# Editing an antibody against a YlbF family regulator

The antibody covers a largely helical surface of a YlbF family regulator, where exposed aromatic and aliphatic side chains lie among glutamines and charged residues.

Target: MNVYDEAHALARALKESPEYTTYLALKEKVSENDDLSASINDFQAKQFQLQAQQVLGGEMGSDMMEQIQNLYQILLKDPLAAQYLQAEFAFTRLVSDVYGILGEVIRLGPQE

Starting antibody Fv: VH: EVQLVESGGGLVQPGGSLRLSCAASGFNFSNYTMSWVRQAPGKGLEWVSLIDLYNAKSYADSVKGRFIISRDNSKNTLYLQMNSLRAEDTAVYYCARGWGFDPPEVWGQGTTVTVSS VL: DIQLTQSPSFLSASVGDRVTITCRASQGIDYNLAWYQQKPGKAPKLLIYGASRLQSGVPSRFSGSGSGTEFKLTISSLQPEDFATYYCQQSYLLLTYTFGQGTRLEIK

This is the structural model for those sequences.
């Protein structure tokens, strides 16, 4: 058993998963609509900012959470945007599960 | 240990109100989608309501306008305000936790609501 | 609204049997289907999510398949602890859950 061969098999399995193929199809459809793409990118940038502030221990302003909530409500009412967000979440969950499996044997760094 | 503990059930007359609570522990409550699912005696599961991490809320048609879901992240507590109760609302009410758009994977023990004259 | 219809509603089987339960959705829901097991007096237990993904701690004799509008839960070799009621549940768009009516599996 070769570790690199198994890693390539895993990558192929991820690429063939319904989570990945659904995500890519929806990403392509979203990319055809500049206004929608911009709105989704704005929402995801705000999600990242929120997560970064929580990790760094910063206090989240009520304005930013309100902005995230307002944009999220708009996106959920657009069927393509809602489908994209759900598909991206599903693929991210699959990837996280894979990293969790690998994490059971990988203990790099002093904080592990 | 991850736990969900429901409370606030009881006997109430039709047209009355109850407030259910679900105390959460052992996880970062504010990051999860929380939901209420009920089961009438001898019947199947019925989703009632959910609230996600961004405070987006949704309700089953059978409870819209009568039930209000809310959360208090500072107290790690989920709530269900039930108004204008009807006999068909009689059920065990479960609190359930899910990640994002995933189905709930952690459930409480349930609290019983009985609506009867 | 998305409606889920399970078949059969009731099933009698023996230990060691292979059992299949079907769930049909009123519209396409891609792979957004879960299966739950519930024993009397207990909360439901998640078995399968994403149509075919086995939840951690669930025995490998449980498997899920299907996409779109038709889904199946298969138990490859029934054990005594598998006699329960099984529900399918959708988690498709708009943060809405719907459960099937349930399938009660009893010992023959």
């Amino acid at each position: 058993m070769n570790v690199y061969d198994e890693a390539h098999a895993l990558a192929r399995a991820l690429k063939e998963s319904p989570e990945y193929t659904t995500y890519l199809a929806l990403k392509e459809k979203v990319s055809e609509n500049d206004d929608l793409s911009a709105s989704i990118n704005d929402f995801q940038a705000k999600q990242f900012q929120l997560q970064a502030q929580q990790v760094l221990g910063g206090e989240m302003g009520s304005d930013m959470m309100e902005q995230i909530q307002n944009l999220y409500q708009i996106l959920l009412k657009d069927p393509l945007a809602a489908q994209y967000l759900q598909a991206e979440f599903a693929f991210t969950r699959l990837v996280s599960d894979v990293y969790g499996i690998l994490g059971e044997v990988i203990r790099l760094g002093p904080q592990e | 240990e991850v736990q969900l503990v429901e409370s606030g059930g009881g006997l109430v007359q039709p047209g009355g109100s109850l407030r259910l609570s679900c105390a959460a522990s052992g996880f970062n409550f504010s990051n999860y989608t929380m939901s209420w699912v009920r089961q009438a005696p001898g019947k199947g599961l019925e989703w009632v309501s959910l609230i996600d991490l961004y405070n987006a809320k949704s309700y089953a048609d059978s409870v819209k306008g009568r039930f209000i879901i809310s959360r208090d992240n500072s107290k790690n507590t989920l709530y269900l305000q039930m108004n204008s109760l009807r006999a068909e609302d009689t059920a065990v009410y479960y609190c359930a936790r899910g990640w994002g758009f995933d189905p709930p994977e952690v459930w409480g023990q349930g609290t019983t609501v009985t609506v009867s004259s | 609204d998305i409606q889920l219809t399970q078949s059969p509603s009731f099933l009698s089987a023996s230990v060691g049997d292979r059992v299949t339960i079907t769930c049909r959705a009123s519209q396409g829901i891609d792979y957004n289907l879960a299966w739950y097991q519930q024993k009397p007096g207990k909360a439901p237990k998640l078995l399968i999510y994403g149509a075919s993904r086995l939840q951690s701690g669930v025995p490998s004799r449980f498997s899920g398949s299907g996409s779109g509008t038709e889904f199946k839960l298969t138990i490859s070799s029934l054990q005594p602890e598998d006699f329960a009621t099984y529900y399918c549940q959708q988690s498709y768009l708009l943060l809405t859950y719907t459960f099937g009516q349930g399938t009660r599996l009893e010992i023959k």

Numbering is sequential along each chain. Antibody residues are marked heavy or light; all others belong to the target. Every structure and outcome here is a model's prediction, untested by experiment. Each design is built on, and compared with, the current lead, initially the starting antibody.

## Heavy aspartate 52 to tyrosine, light tyrosine 92 to leucine

Heavy Asp52 lies against Tyr72 and hydrogen-bonds to it, while light Tyr92 hydrogen-bonds to Gln83. Replacing both is predicted to be severely damaging. No reliable binding pose emerges, and either edit could be responsible.

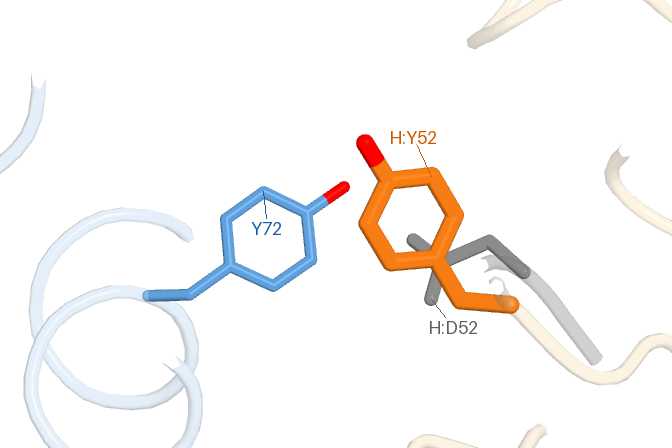
Heavy aspartate 52 to tyrosine near Tyr72, overlaid on the earlier pose, with the old side chain gray, the new one orange and target residues blue. Here and below, any dashes link polar atoms that lie close in one sampled model; the text goes by what most predictions agree on, which may be fewer bonds.

## Heavy phenylalanine 101 to isoleucine

In CDR-H3, heavy Phe101 rests on Leu85, Gln86 and Phe89. The isoleucine design ranks far lower and cannot be placed with confidence. A branched aliphatic chain probably cannot reproduce the ring's broad, flat packing.

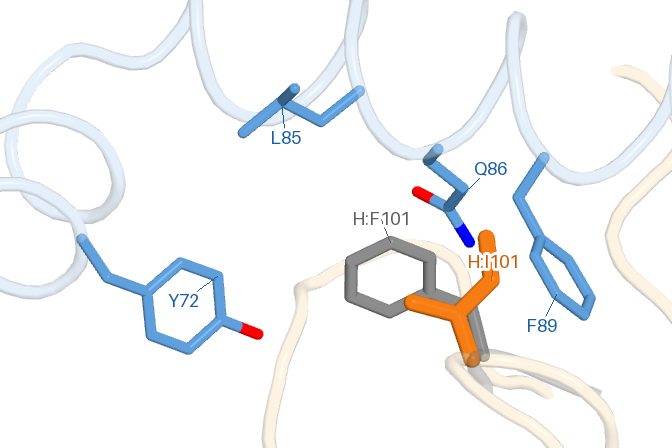
Heavy phenylalanine 101 to isoleucine, with Tyr72, Leu85, Gln86 and Phe89.

## Light tyrosine 49 to serine, light leucine 95 to asparagine

Light Tyr49, a framework residue, hydrogen-bonds to Asp97, and light Leu95 meets Leu76. Together the edits are expected to reduce affinity. The serine finds no lasting partner and the asparagine only grazes Leu76, so either loss may matter.

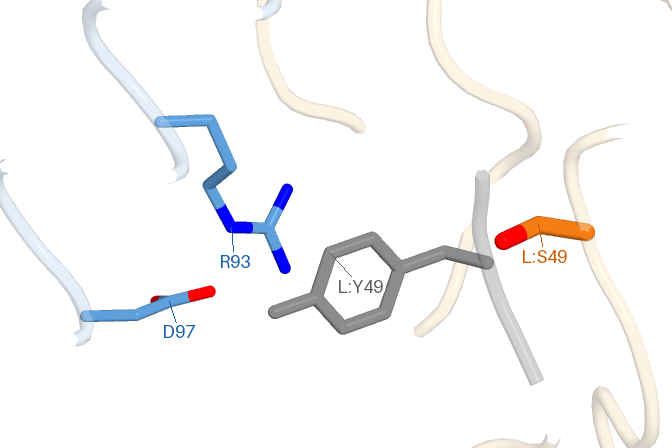
Light tyrosine 49 to serine, with Arg93 and Asp97.

## Heavy tryptophan 99 to tyrosine, heavy proline 103 to glutamate

Heavy Trp99 leans on Phe89, whereas heavy Pro103 makes no consistent contact. This pair is predicted to strengthen binding, and both edits enter the current lead. The tyrosine only brushes Phe89, but the glutamate forms a salt bridge with Arg93, and heavy Phe101 trades Leu85 and Gln86 for Tyr72. The added charge pairing is a plausible cause, though neither edit is tried alone.

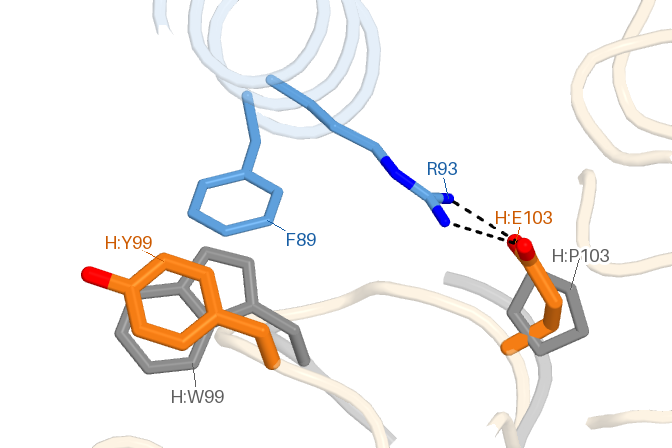
Heavy tryptophan 99 to tyrosine and proline 103 to glutamate, with Phe89 and Arg93.

## Heavy phenylalanine 101 to isoleucine, light arginine 53 to threonine

Heavy Phe101 now touches Tyr72 and Phe89, and light Arg53 forms a salt bridge with Glu19. The combination is predicted to weaken binding greatly, leaving no dependable pose. The isoleucine alone did as much earlier, so the threonine's share is unknown.

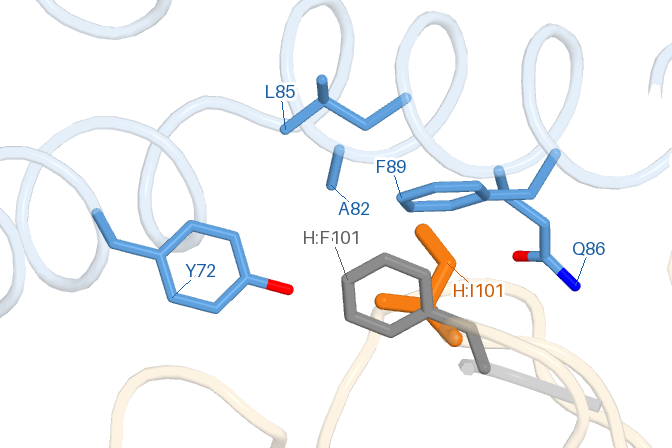
Heavy phenylalanine 101 to isoleucine, with Tyr72, Ala82, Leu85, Gln86 and Phe89.

## Heavy aspartate 102 to leucine

Heavy Asp102 sits against Phe89 and Arg93, pairing with the arginine's charge. Leucine is predicted to be tolerated, without gain, and is not kept. It contacts Phe89, Ala90 and Arg93, so nonpolar packing may offset the lost salt bridge, especially with heavy Glu103 nearby.

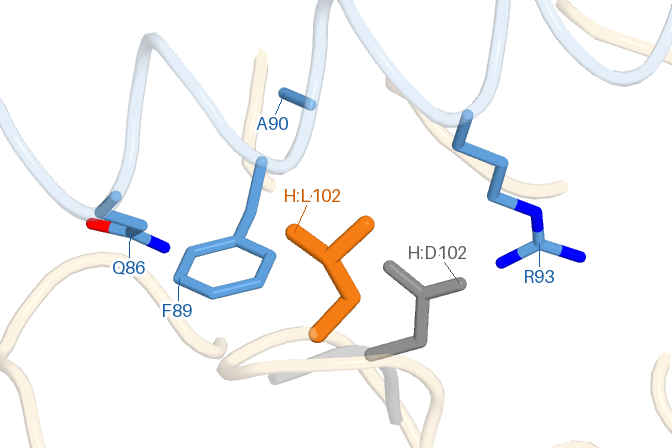
Heavy aspartate 102 to leucine, with Gln86, Phe89, Ala90 and Arg93.

## Light asparagine 32 to tyrosine

In the current lead, light Asn32 of CDR-L1 scarcely reaches Gln86. Tyrosine is expected to enhance affinity and is carried forward. It packs against Gln86, and the larger ring probably fills space that asparagine leaves open.

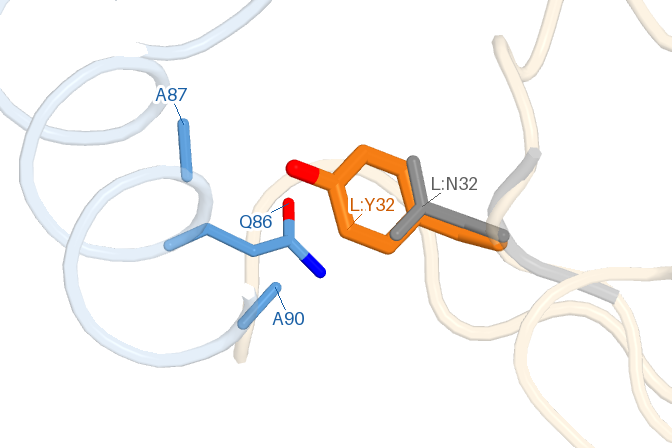
Light asparagine 32 to tyrosine, with Gln86, Ala87 and Ala90.

## Light serine 91 to aspartate

Light Ser91 makes a backbone hydrogen bond with Gln86. The aspartate design ranks lower. That bond survives, but light Leu93 loses its hold on Gln83 and Gln86, suggesting that the charge unsettles CDR-L3. New heavy-chain contacts with Arg93 evidently do not compensate.

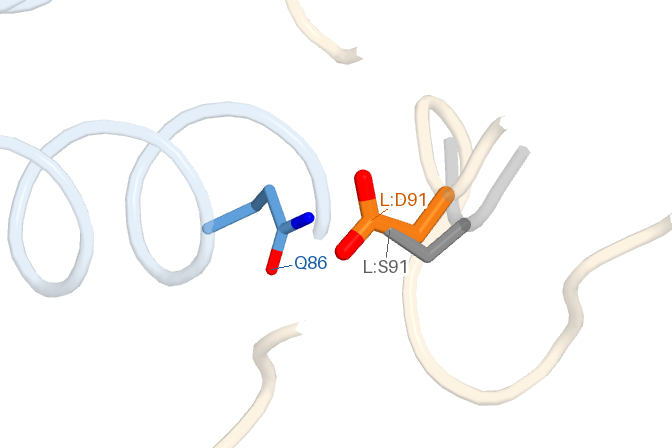
Light serine 91 to aspartate, with Gln86.

## Light leucine 94 to tyrosine

Light Leu94 also lies against Gln86. Tyrosine here is predicted to be damaging. It contacts Leu76 instead, perhaps because the ring fits poorly in the leucine's place.

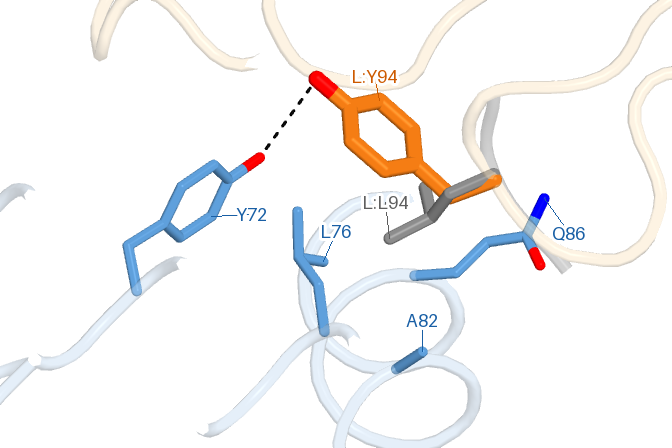
Light leucine 94 to tyrosine, with Tyr72, Leu76, Ala82 and Gln86.

## Heavy tyrosine 54 to phenylalanine, light leucine 94 to valine

In CDR-H2, heavy Tyr54 nestles among Phe43, Ile68 and Tyr72 and hydrogen-bonds to Gln47; light Leu94 touches Gln86. The two edits are expected to reduce affinity. Phenylalanine keeps the packing but loses the hydrogen bond, while valine meets Ala82 and Gln86 and light Leu93 loses contacts. Either edit could account for the decline.

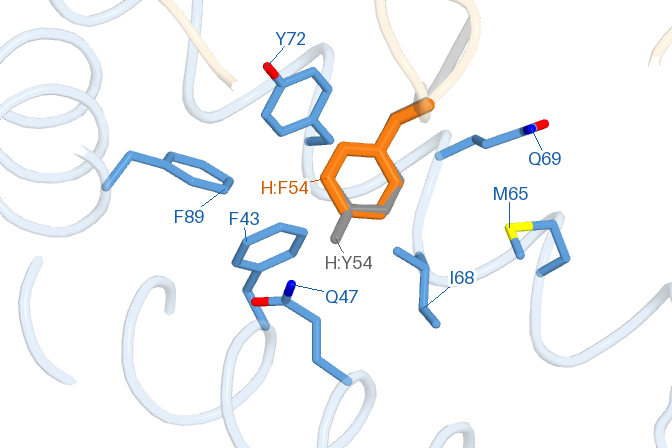
Heavy tyrosine 54 to phenylalanine, with Phe43, Gln47, Ile68 and Tyr72 among the residues shown.

## Heavy tyrosine 54 to phenylalanine, heavy aspartate 102 to leucine

These edits remove the hydroxyl that bonds to Gln47 and a carboxylate that pairs with Arg93. The design ranks lower. Both replacements still pack, but the polar links vanish and light Leu93 again loses contacts. Since the leucine was neutral in an earlier lead, suspicion falls on the missing hydroxyl, without proof.

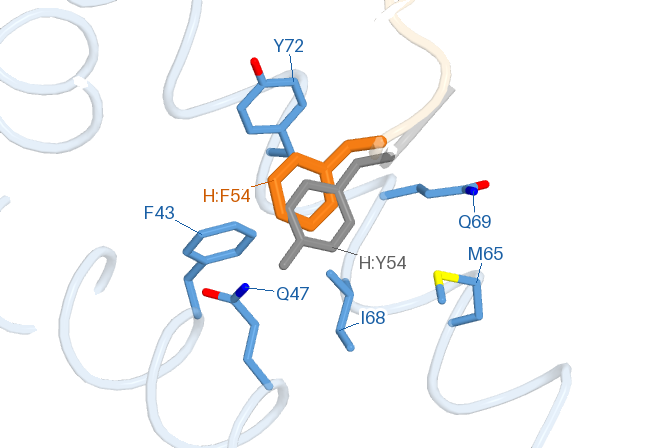
Heavy tyrosine 54 to phenylalanine, with Phe43, Gln47, Met65, Ile68, Gln69 and Tyr72.

## Light tyrosine 32 to serine, light leucine 94 to isoleucine

Both original side chains press on Gln86. Changing them is predicted to weaken binding sharply. The serine makes no stable contact, the isoleucine shifts to Leu76, and light Tyr31 loses Glu19, Thr22 and Ala90. Uncovering Gln86 from two sides may loosen the wider light-chain interface.

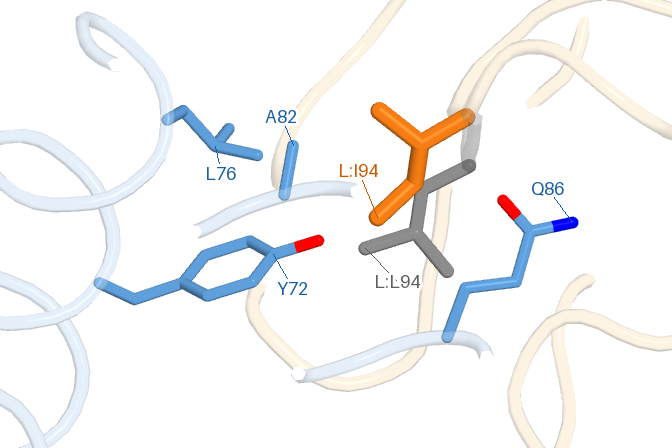
Light leucine 94 to isoleucine, with Tyr72, Leu76, Ala82 and Gln86.

## Heavy aspartate 102 to methionine

Heavy Asp102 provides packing on Phe89 and Arg93, plus its salt bridge. Methionine is expected to reduce affinity. It touches Ala90 and Arg93 but misses Phe89, which the tolerated leucine reached, and light Leu93 loses contacts. Those losses may explain more than the missing charge does.

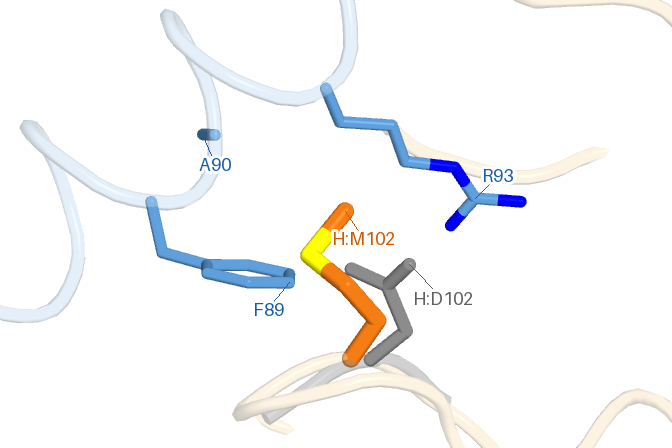
Heavy aspartate 102 to methionine, with Phe89, Ala90 and Arg93.

## Light leucine 93 to serine

Light Leu93 covers Ala82 and Gln83 and makes a backbone hydrogen bond with Gln86. Serine is predicted to be damaging. No persistent contact remains, suggesting that the leucine's packing also holds the backbone in position.

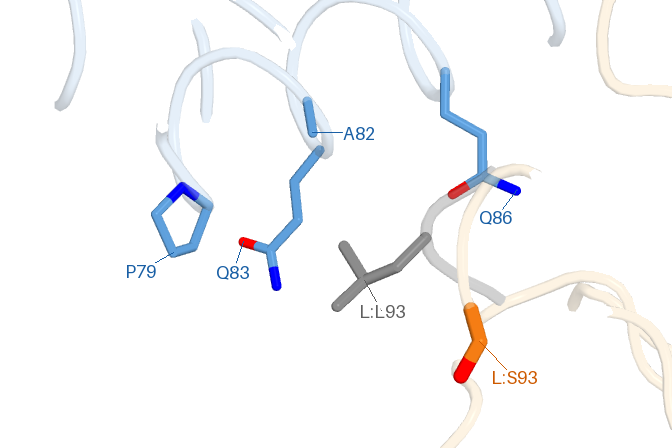
Light leucine 93 to serine, with Pro79, Ala82, Gln83 and Gln86.

## Heavy tyrosine 54 to tryptophan, heavy asparagine 55 to phenylalanine

Heavy Tyr54 engages Phe43, Gln47, Ile68 and Tyr72, while heavy Asn55 skims Gln69 and Gln73. The bulkier pair ranks lower. Tryptophan extends to Leu50 and Met65 but loses the Gln47 hydrogen bond, and phenylalanine hardly meets Gln69. Extra packing may not repay that bond, though the edits are not separated.

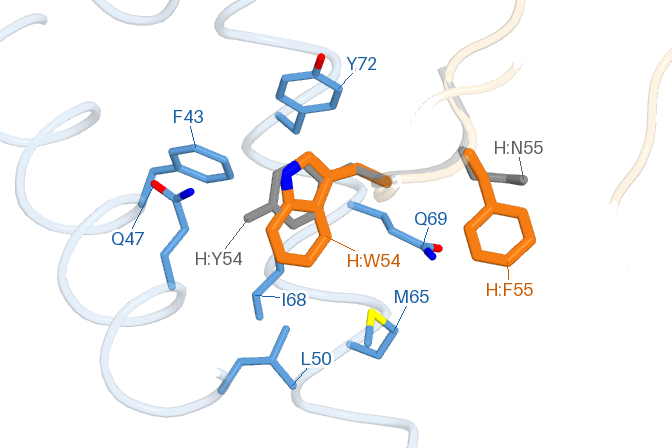
Heavy tyrosine 54 to tryptophan and asparagine 55 to phenylalanine, with Phe43, Gln47, Leu50, Met65, Ile68, Gln69 and Tyr72.

## The best design and what the target wants

The best design carries heavy tryptophan 99 to tyrosine, heavy proline 103 to glutamate and light asparagine 32 to tyrosine. It ranks above the start and has a confidently modelled interface.

Final antibody Fv: VH: EVQLVESGGGLVQPGGSLRLSCAASGFNFSNYTMSWVRQAPGKGLEWVSLIDLYNAKSYADSVKGRFIISRDNSKNTLYLQMNSLRAEDTAVYYCARGYGFDEPEVWGQGTTVTVSS VL: DIQLTQSPSFLSASVGDRVTITCRASQGIDYYLAWYQQKPGKAPKLLIYGASRLQSGVPSRFSGSGSGTEFKLTISSLQPEDFATYYCQQSYLLLTYTFGQGTRLEIK

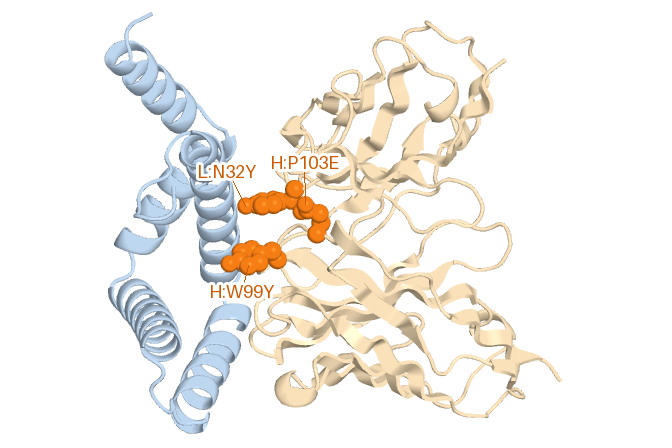
The final complex, target pale blue and antibody pale orange, with side chains that differ from the start as orange spheres.

The predictions favor an aromatic ring at heavy 101 against Tyr72 and Phe89, and substantial side chains around Gln83 and Gln86: tyrosine at light 32 and leucines at light 93 and 94. Less certainly, they favor tyrosine at heavy 54, combining hydrophobic packing with a bond to Gln47, and glutamate at heavy 103 facing Arg93. Heavy 102 suits aspartate and can tolerate leucine. The polar contacts of heavy Asp52 and light Tyr49, Arg53 and Tyr92 seem worth keeping, although none is probed alone.

The predictions argue against isoleucine at heavy 101, methionine at heavy 102, aspartate at light 91, tyrosine at light 94, and shrinking the side chains that surround Gln86.